The target is a peptidyl-prolyl cis-trans isomerase, an enzyme that speeds rotation about the peptide bond preceding proline. Its binding site is a hydrophobic pocket bordered by polar loops and several positively charged side chains.

Target sequence: LRLHFSCFNNGCSVTLHTDVGDIKIEVFCERTPKTCENFLALCASNYYNGCIFHRNIKGFMVQTGDPTGTGRGGSSIWGKKFEDEYSEYLKHSVRGVVSMANNGPNTNGSQFFITYGKQPHLDMKYTVFGKVIDGLETLDELEKLPVNEKTYRPLNDVHIKDITIHANPFAQ

Starting design, a helical minibinder of 63 residues: VSEEDLQKAKQLLMISYGDVNSEVMEEFEKFVYKRAEELGLESLSSDEMDKIVREFIKKKKSQ

Here is the predicted structure of the unmutated complex.
Amino acid sequence: LRLHFSCFNNGCSVTLHTDVGDIKIEVFCERTPKTCENFLALCASNYYNGCIFHRNIKGFMVQTGDPTGTGRGGSSIWGKKFEDEYSEYLKHSVRGVVSMANNGPNTNGSQFFITYGKQPHLDMKYTVFGKVIDGLETLDELEKLPVNEKTYRPLNDVHIKDITIHANPFAQ
Amino acid sequence: VSEEDLQKAKQLLMISYGDVNSEVMEEFEKFVYKRAEELGLESLSSDEMDKIVREFIKKKKSQ
């Protein structure tokens, strides 16, 4: 496991290879170092491989990162919940913001979501740790998928097949 | 409690771990109105919404 690369250049990114296309995410290691360490370590350990997008709410967000697929599971790389990392510079201000789901203050685990639009009421309640920098058309495809009207679960499961970790897009 | 406040509170609940469905959302809506009335709140700040959502999640876990 190469956890040290998560703090190395402050510019790491990953690509989620999903059933409906790729989503490339820049992670904000400088402002959210613990959250990014967790996320990148989980990516590197294949923890998210095979995870589904279990909750998809048009106009709001899509949520994933629970290897059980139930929406009730998932753990951090440390095996325990960890603290929020808020910043005045990192808000739910546009489509494609990547943020940690939680069950109240300082309860981050492995589940994360990607916004479909501006959601300012989430600011300072959920840790923003990244943004989509390529693959917005994949988000468009996700958003229009039919879901169960009661649970918001896609009628056909959509998987993160695997993840490519890019240490630094400007690395030599 | 405005419909906008209620929708924002519902969205905070929708990101939680656990079940989110129309039955839970109907139960949550009743909970928001009841708690707002008990606290004498005509509108909800973001922090008040979050506190009410946390209370509801805690209540559901105790079932």

The binder's first helix places Ile15 among the target's Phe60, Ala101, Phe113, Leu122 and Tyr126. The loop that follows runs past target Arg55 and Arg72, while the third helix faces target Gly104 and Lys125. All structures here are computed models, and the binding outcomes are predictions drawn from them, not measurements.

## Trial 1: Q11M and D47E

With Q11M and D47E in place, the target is predicted to be engaged far worse than by the starting design. Originally, binder Gln11 in the first helix touches target Phe60 and hydrogen-bonds to His121, while binder Asp47 in the third helix forms a salt bridge with target Lys125. Methionine lacks glutamine's amide, and glutamate holds its charge farther out. Either could matter, but the variant cannot be placed reliably. Neither mutation is kept.

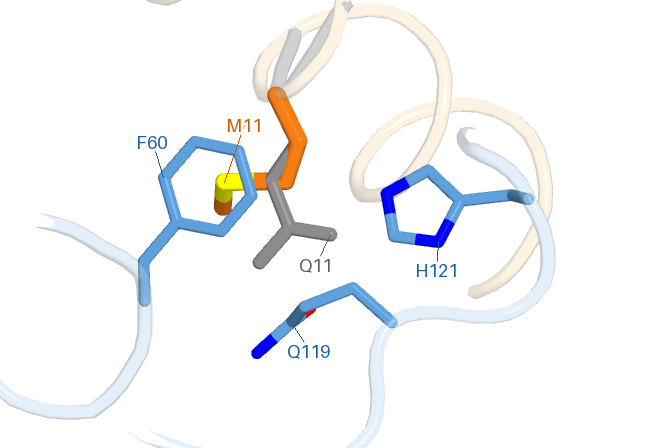
Q11M, with the variant laid onto the earlier pose, showing the old side chain in gray, the new in orange, and target Phe60, Gln119 and His121 in blue. Each close-up shows one of several predicted models, with close polar atoms joined by dashes; a bond that most other predictions lack is treated as absent in the text.

## Trial 2: L12M and Y17D

What L12M and Y17D do to predicted binding is strengthen it. In the first helix, binder Met12 keeps leucine's backbone hydrogen bond to target Tyr126, but its flexible side chain lies against His121 and Lys125 instead of that tyrosine. In the loop, binder Asp17 gives up Tyr17's contacts with target Arg72, Ala101, Asn102, Asn103 and Gln111, and bonds through its backbone to Arg55.

Elsewhere, binder Asp19 gains packing against target Arg72, while binder Gln11 loses packing against target His121 and binder Ser16 its bond to target Arg55. Neither mutation can be credited alone. Both carry forward in the best design so far.

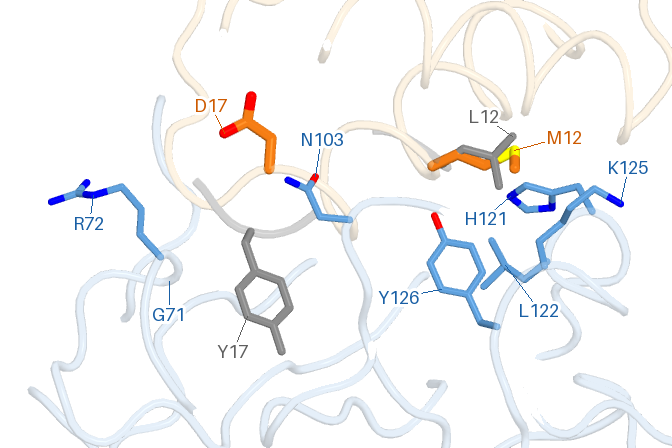
Y17D and L12M, with target Arg72, Asn103, His121, Lys125 and Tyr126.

## Trial 3: V1I and S16Q

As a result of V1I and S16Q, predicted affinity drops. Binder position 1 makes no lasting target contact with either side chain. At the end of the first helix, binder Gln16 retains serine's hydrogen bond to target Tyr126 and also reaches Asn103. These contacts do not explain the loss, and the pair is discarded.

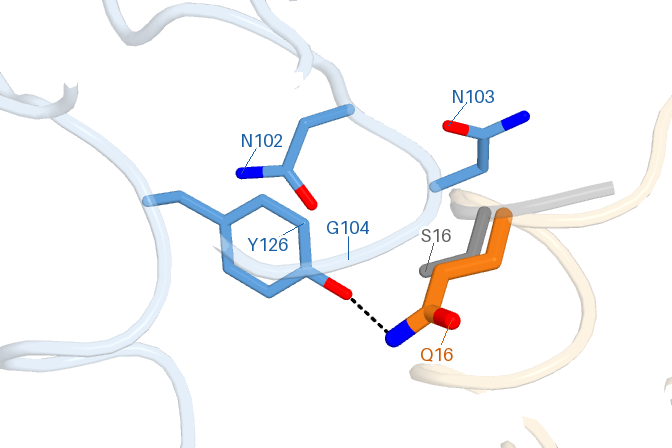
S16Q, with target Asn102, Asn103, Gly104 and Tyr126.

## Trial 4: S16Q and S46P

With S16Q and S46P in place, modelled binding is worse than for the best design so far. Binder Gln16 again reaches target Asn103, and binder Pro46 in the third helix, like serine, only grazes target His121 and Lys125. Two losses sharing S16Q suggest that a small residue suits position 16, though the mutation is never tested alone. Neither change is kept.

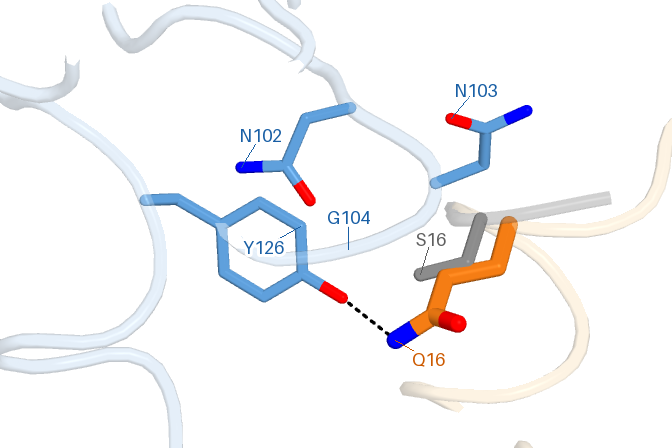
S16Q beside target Asn102, Asn103, Gly104 and Tyr126.

## Trial 5: Q11F and D50E

What Q11F and D50E do to predicted binding is weaken it greatly. Phenylalanine cannot supply binder Gln11's hydrogen bond to target His121, and glutamate lengthens binder Asp50, which rests against target Lys125 from the third helix. Lost bonding or added bulk may be responsible, but no dependable arrangement of the complex emerges. Both are dropped.

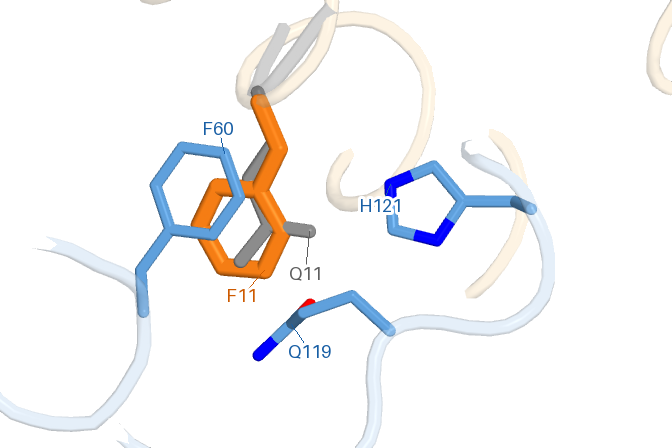
Q11F, with target Phe60, Gln119 and His121.

## Trial 6: D47K and K61L

As a result of D47K and K61L, much predicted affinity is lost. Binder Asp47 pairs with target Lys125, whereas binder Lys61, late in the third helix, hardly reaches target Asn103. Replacing a salt bridge with two like charges seems the likelier cause, although the variant's placement is too uncertain to show this. It is set aside.

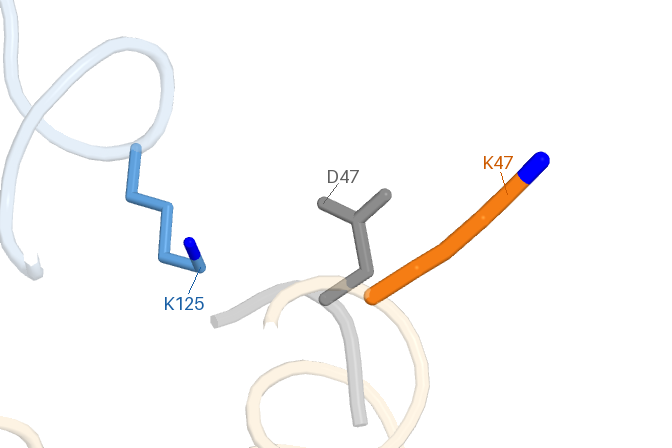
D47K, with target Lys125.

## Trial 7: G18A and S46T

With G18A and S46T in place, the target is expected to be held less well. Binder Ala18 preserves the loop's backbone bond to target Arg55, and binder Thr46 sits more fully against target His121 and Lys125. Binder Asp17 switches from target Arg55 to Asn103, while binder Ser16 regains its bond to that arginine. The rearranged loop may cost more than the added contacts return. Neither mutation carries forward.

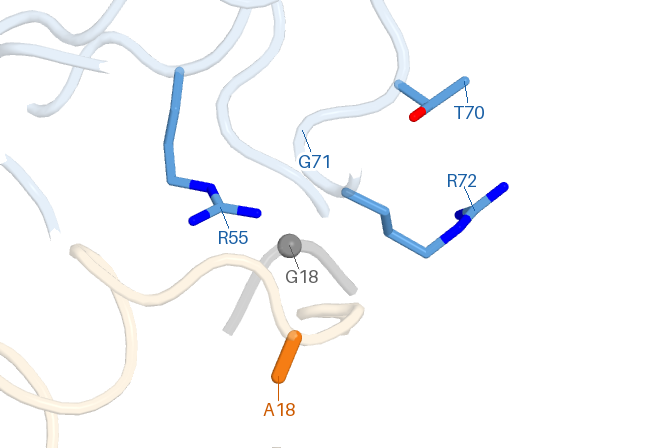
G18A, with target Arg55, Thr70, Gly71 and Arg72.

## Trial 8: M12Y and D50A

The effect of M12Y and D50A on computed binding is to weaken it sharply. Binder Met12 and Asp50 both lean on target Lys125. A rigid ring may not fit where methionine does, and alanine removes a negative charge near the lysine. With no trustworthy model of the variant, these remain inferences. The pair is rejected.

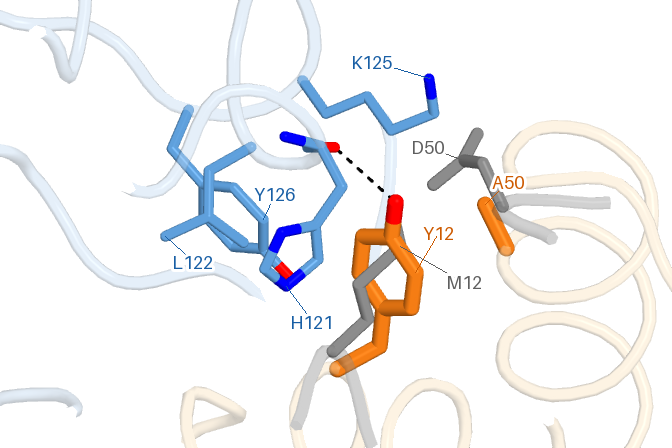
M12Y and D50A, with target His121, Leu122, Lys125 and Tyr126.

## Trial 9: V20Y and D50S

As a result of V20Y and D50S, modelled affinity falls. In the binder's loop, Val20 rests against target Arg55, but the larger Tyr20 only brushes target Lys150. Binder Ser50 still touches target Lys125, while binder Met12 loses that contact and binder Asp17 loses its bond to target Arg55. Poorer support around the arginine is a plausible cause. Neither mutation is kept.

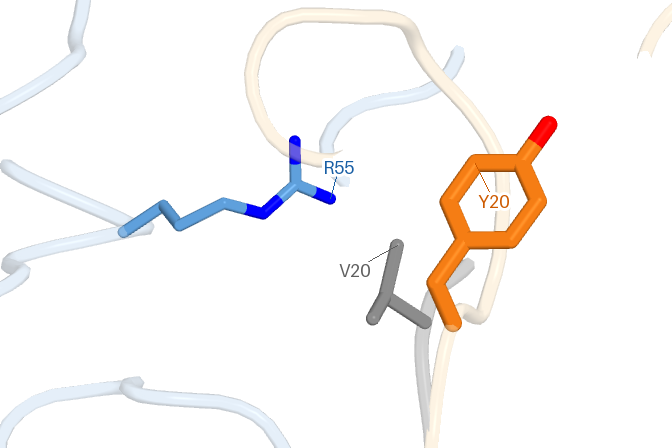
V20Y, with target Arg55.

## Trial 10: Q11N and R54D

With Q11N and R54D in place, predicted binding is far worse than for the best design so far. Asparagine may be too short to reproduce binder Gln11's bond to target His121. Binder Arg54 extends from the third helix to hydrogen-bond with target Asn102 and touch Gly104, and aspartate both shortens it and reverses its charge. The variant has no clear binding position and is dropped.

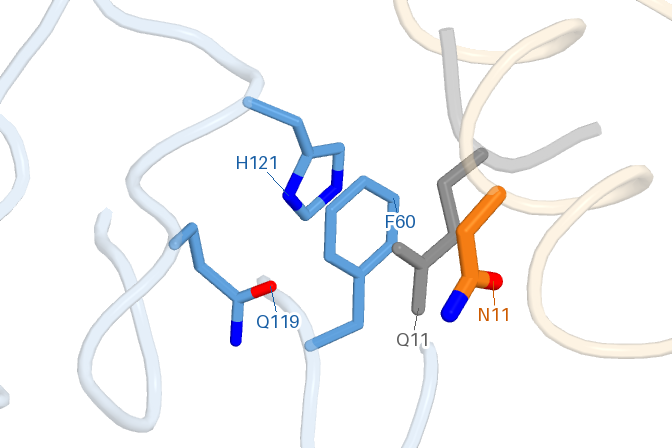
Q11N, with target Phe60, Gln119 and His121.

## Trial 11: K8E and Q11A

What K8E and Q11A do to expected binding is weaken it severely. Binder Lys8 and Gln11, about a helical turn apart, both meet target His121. Reversing one's charge while removing the other's amide may undo this shared grip, though the new contacts cannot be read reliably. Both mutations are discarded.

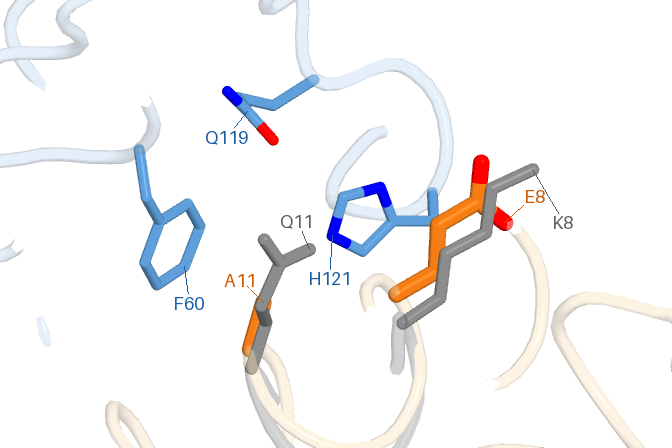
Q11A and K8E, with target Phe60, Gln119 and His121.

## Trial 12: Q11M and K59Y

As a result of Q11M and K59Y, predicted affinity declines. Binder Met11 still touches target Phe60 but makes no hydrogen bond to His121, and binder Met12 loses contact with target Lys125. Binder position 59, in the third helix, has no persistent target contact before or after. This points to the missing hydrogen bond without proving it the cause. The pair is not kept.

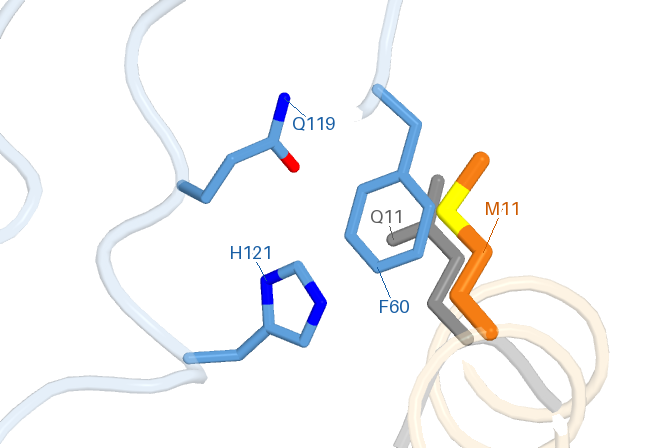
Q11M, with target Phe60, Gln119 and His121.

## Trial 13: D47R and R54K

With D47R and R54K in place, the target is predicted to be engaged far less well. Arginine at binder position 47 would confront target Lys125 with a like charge. Lysine at binder position 54 stays positive but lacks arginine's branched head, so the bond to target Asn102 may also suffer. No convincing complex emerges, and both are dropped.

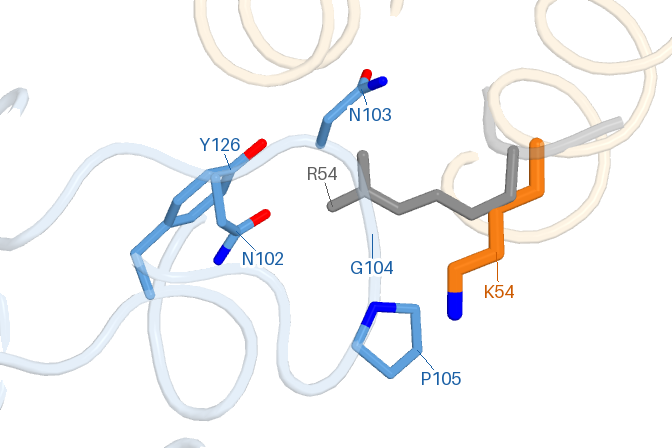
R54K, with target Asn102, Asn103, Gly104, Pro105 and Tyr126.

## Trial 14: K8R and M12R

The effect of K8R and M12R on modelled binding is a large weakening. Binder Lys8 and Met12 both contact target His121. K8R conserves charge, whereas M12R adds a positive one where methionine also meets target Lys125. Repulsion is a reasonable guess, but the variant's position is unresolved. Neither mutation carries forward.

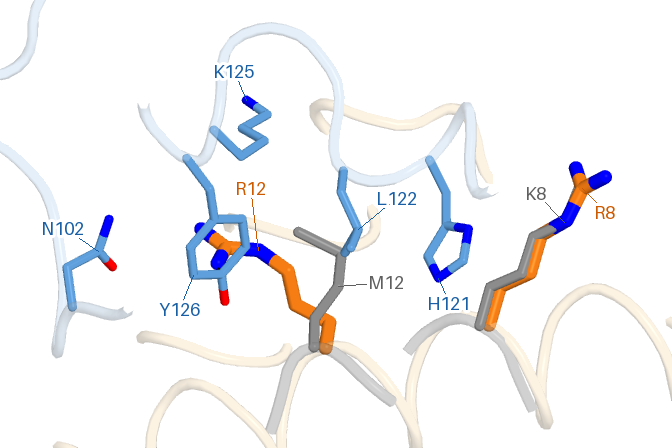
M12R and K8R, with target His121, Leu122, Lys125 and Tyr126.

## Trial 15: K8L and R54A

As a result of K8L and R54A, computed affinity falls steeply. Branched leucine may not lie against target His121 as binder Lys8 does, and alanine lacks binder Arg54's reach toward target Asn102 and Gly104. The variant cannot be positioned with confidence, and the two effects cannot be separated. It is set aside.

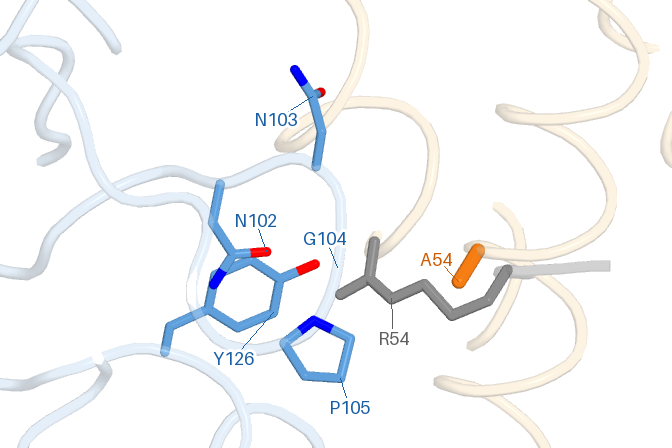
R54A, with target Asn102, Asn103, Gly104, Pro105 and Tyr126.

## Trial 16: D17Y and G18P

With D17Y and G18P in place, the target is predicted to be engaged far better than by the best design so far. Both loop positions keep their backbone bonds to target Arg55, and binder Pro18 adds packing against target Gly71 and Arg72. Proline also restricts the backbone, which may hold the loop in its bound shape. Binder Tyr17 returns without the side-chain contacts it has in the starting design.

Binder Arg54 gains a hydrogen bond to target Asn103, while binder Met12 loses its bond to target Tyr126 and binder Asp19 its packing against target Arg72. The contacts hint at proline, but the gain belongs to the pair. Both carry forward.

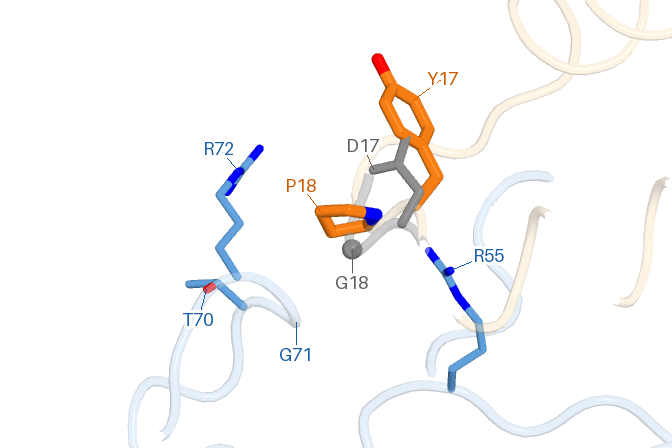
G18P and D17Y, with target Arg55, Thr70, Gly71 and Arg72.

## Trial 17: Y17F and D47E

What Y17F and D47E do to predicted binding is weaken it. Binder Phe17 keeps the backbone bond to target Arg55, and binder Glu47 keeps the salt bridge with target Lys125. However, binder Arg54 loses its hydrogen bonds to target Asn103 and Tyr126, along with its packing against that asparagine. The longer acid might shift the third helix, though the missing tyrosine hydroxyl could also matter. Neither mutation is kept.

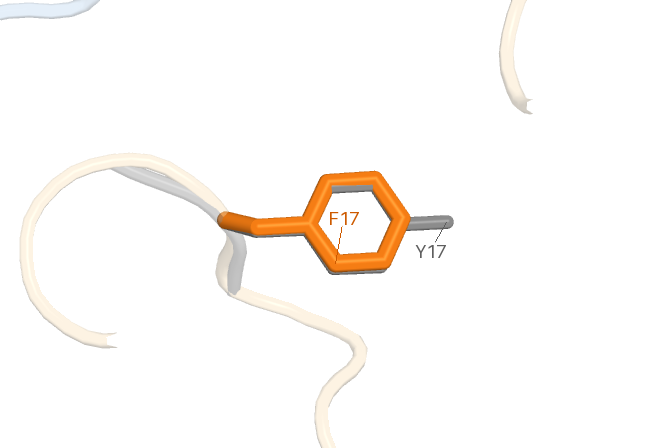
Y17F, with no target residue near enough to be drawn.

## What the target wants

The overall best design comes from trial 16 and is predicted to bind far better than the starting design. Because position 17 returns to tyrosine, its only net mutations are L12M and G18P.

Final sequence: VSEEDLQKAKQMLMISYPDVNSEVMEEFEKFVYKRAEELGLESLSSDEMDKIVREFIKKKKSQ

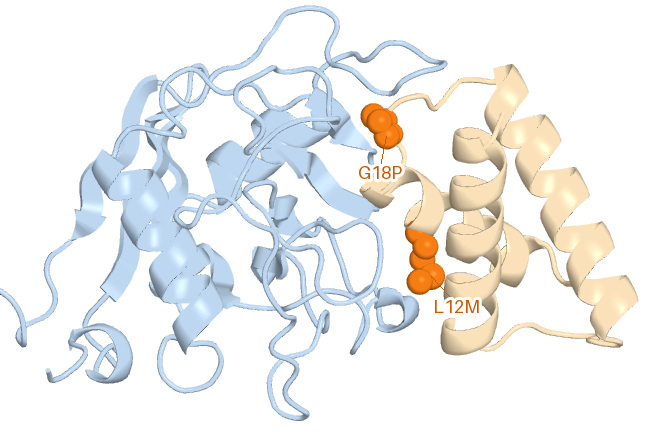
The whole final complex, with the target in pale blue, the binder in pale orange and the changed side chains, Met12 and Pro18, as orange spheres.

The predictions favor a first helix that seats hydrophobic Ile15 in the target's pocket, with binder Met14 against target Ile57 and Tyr152, although neither position is varied. Beside this core, they favor binder Lys8, a hydrogen-bonding Gln11 and a flexible, uncharged Met12 around target His121, with a small serine at binder position 16.

In the binder's loop, they favor Tyr17 followed by rigid Pro18, with backbone bonds to target Arg55. Compact binder Val20 rests on the same arginine, and binder Asp19, also unvaried, pairs with target Arg72. In the third helix, they favor the short acids Asp47 and Asp50 beside target Lys125, and a long binder Arg54 donating hydrogen bonds to target Asn103 and Tyr126.

The predictions argue against positive charges facing target Lys125, replacement of binder Gln11 or Arg54, and bulkier side chains at binder positions 12, 16 and 20. Since every trial changes two residues, each of these single-position preferences is an inference.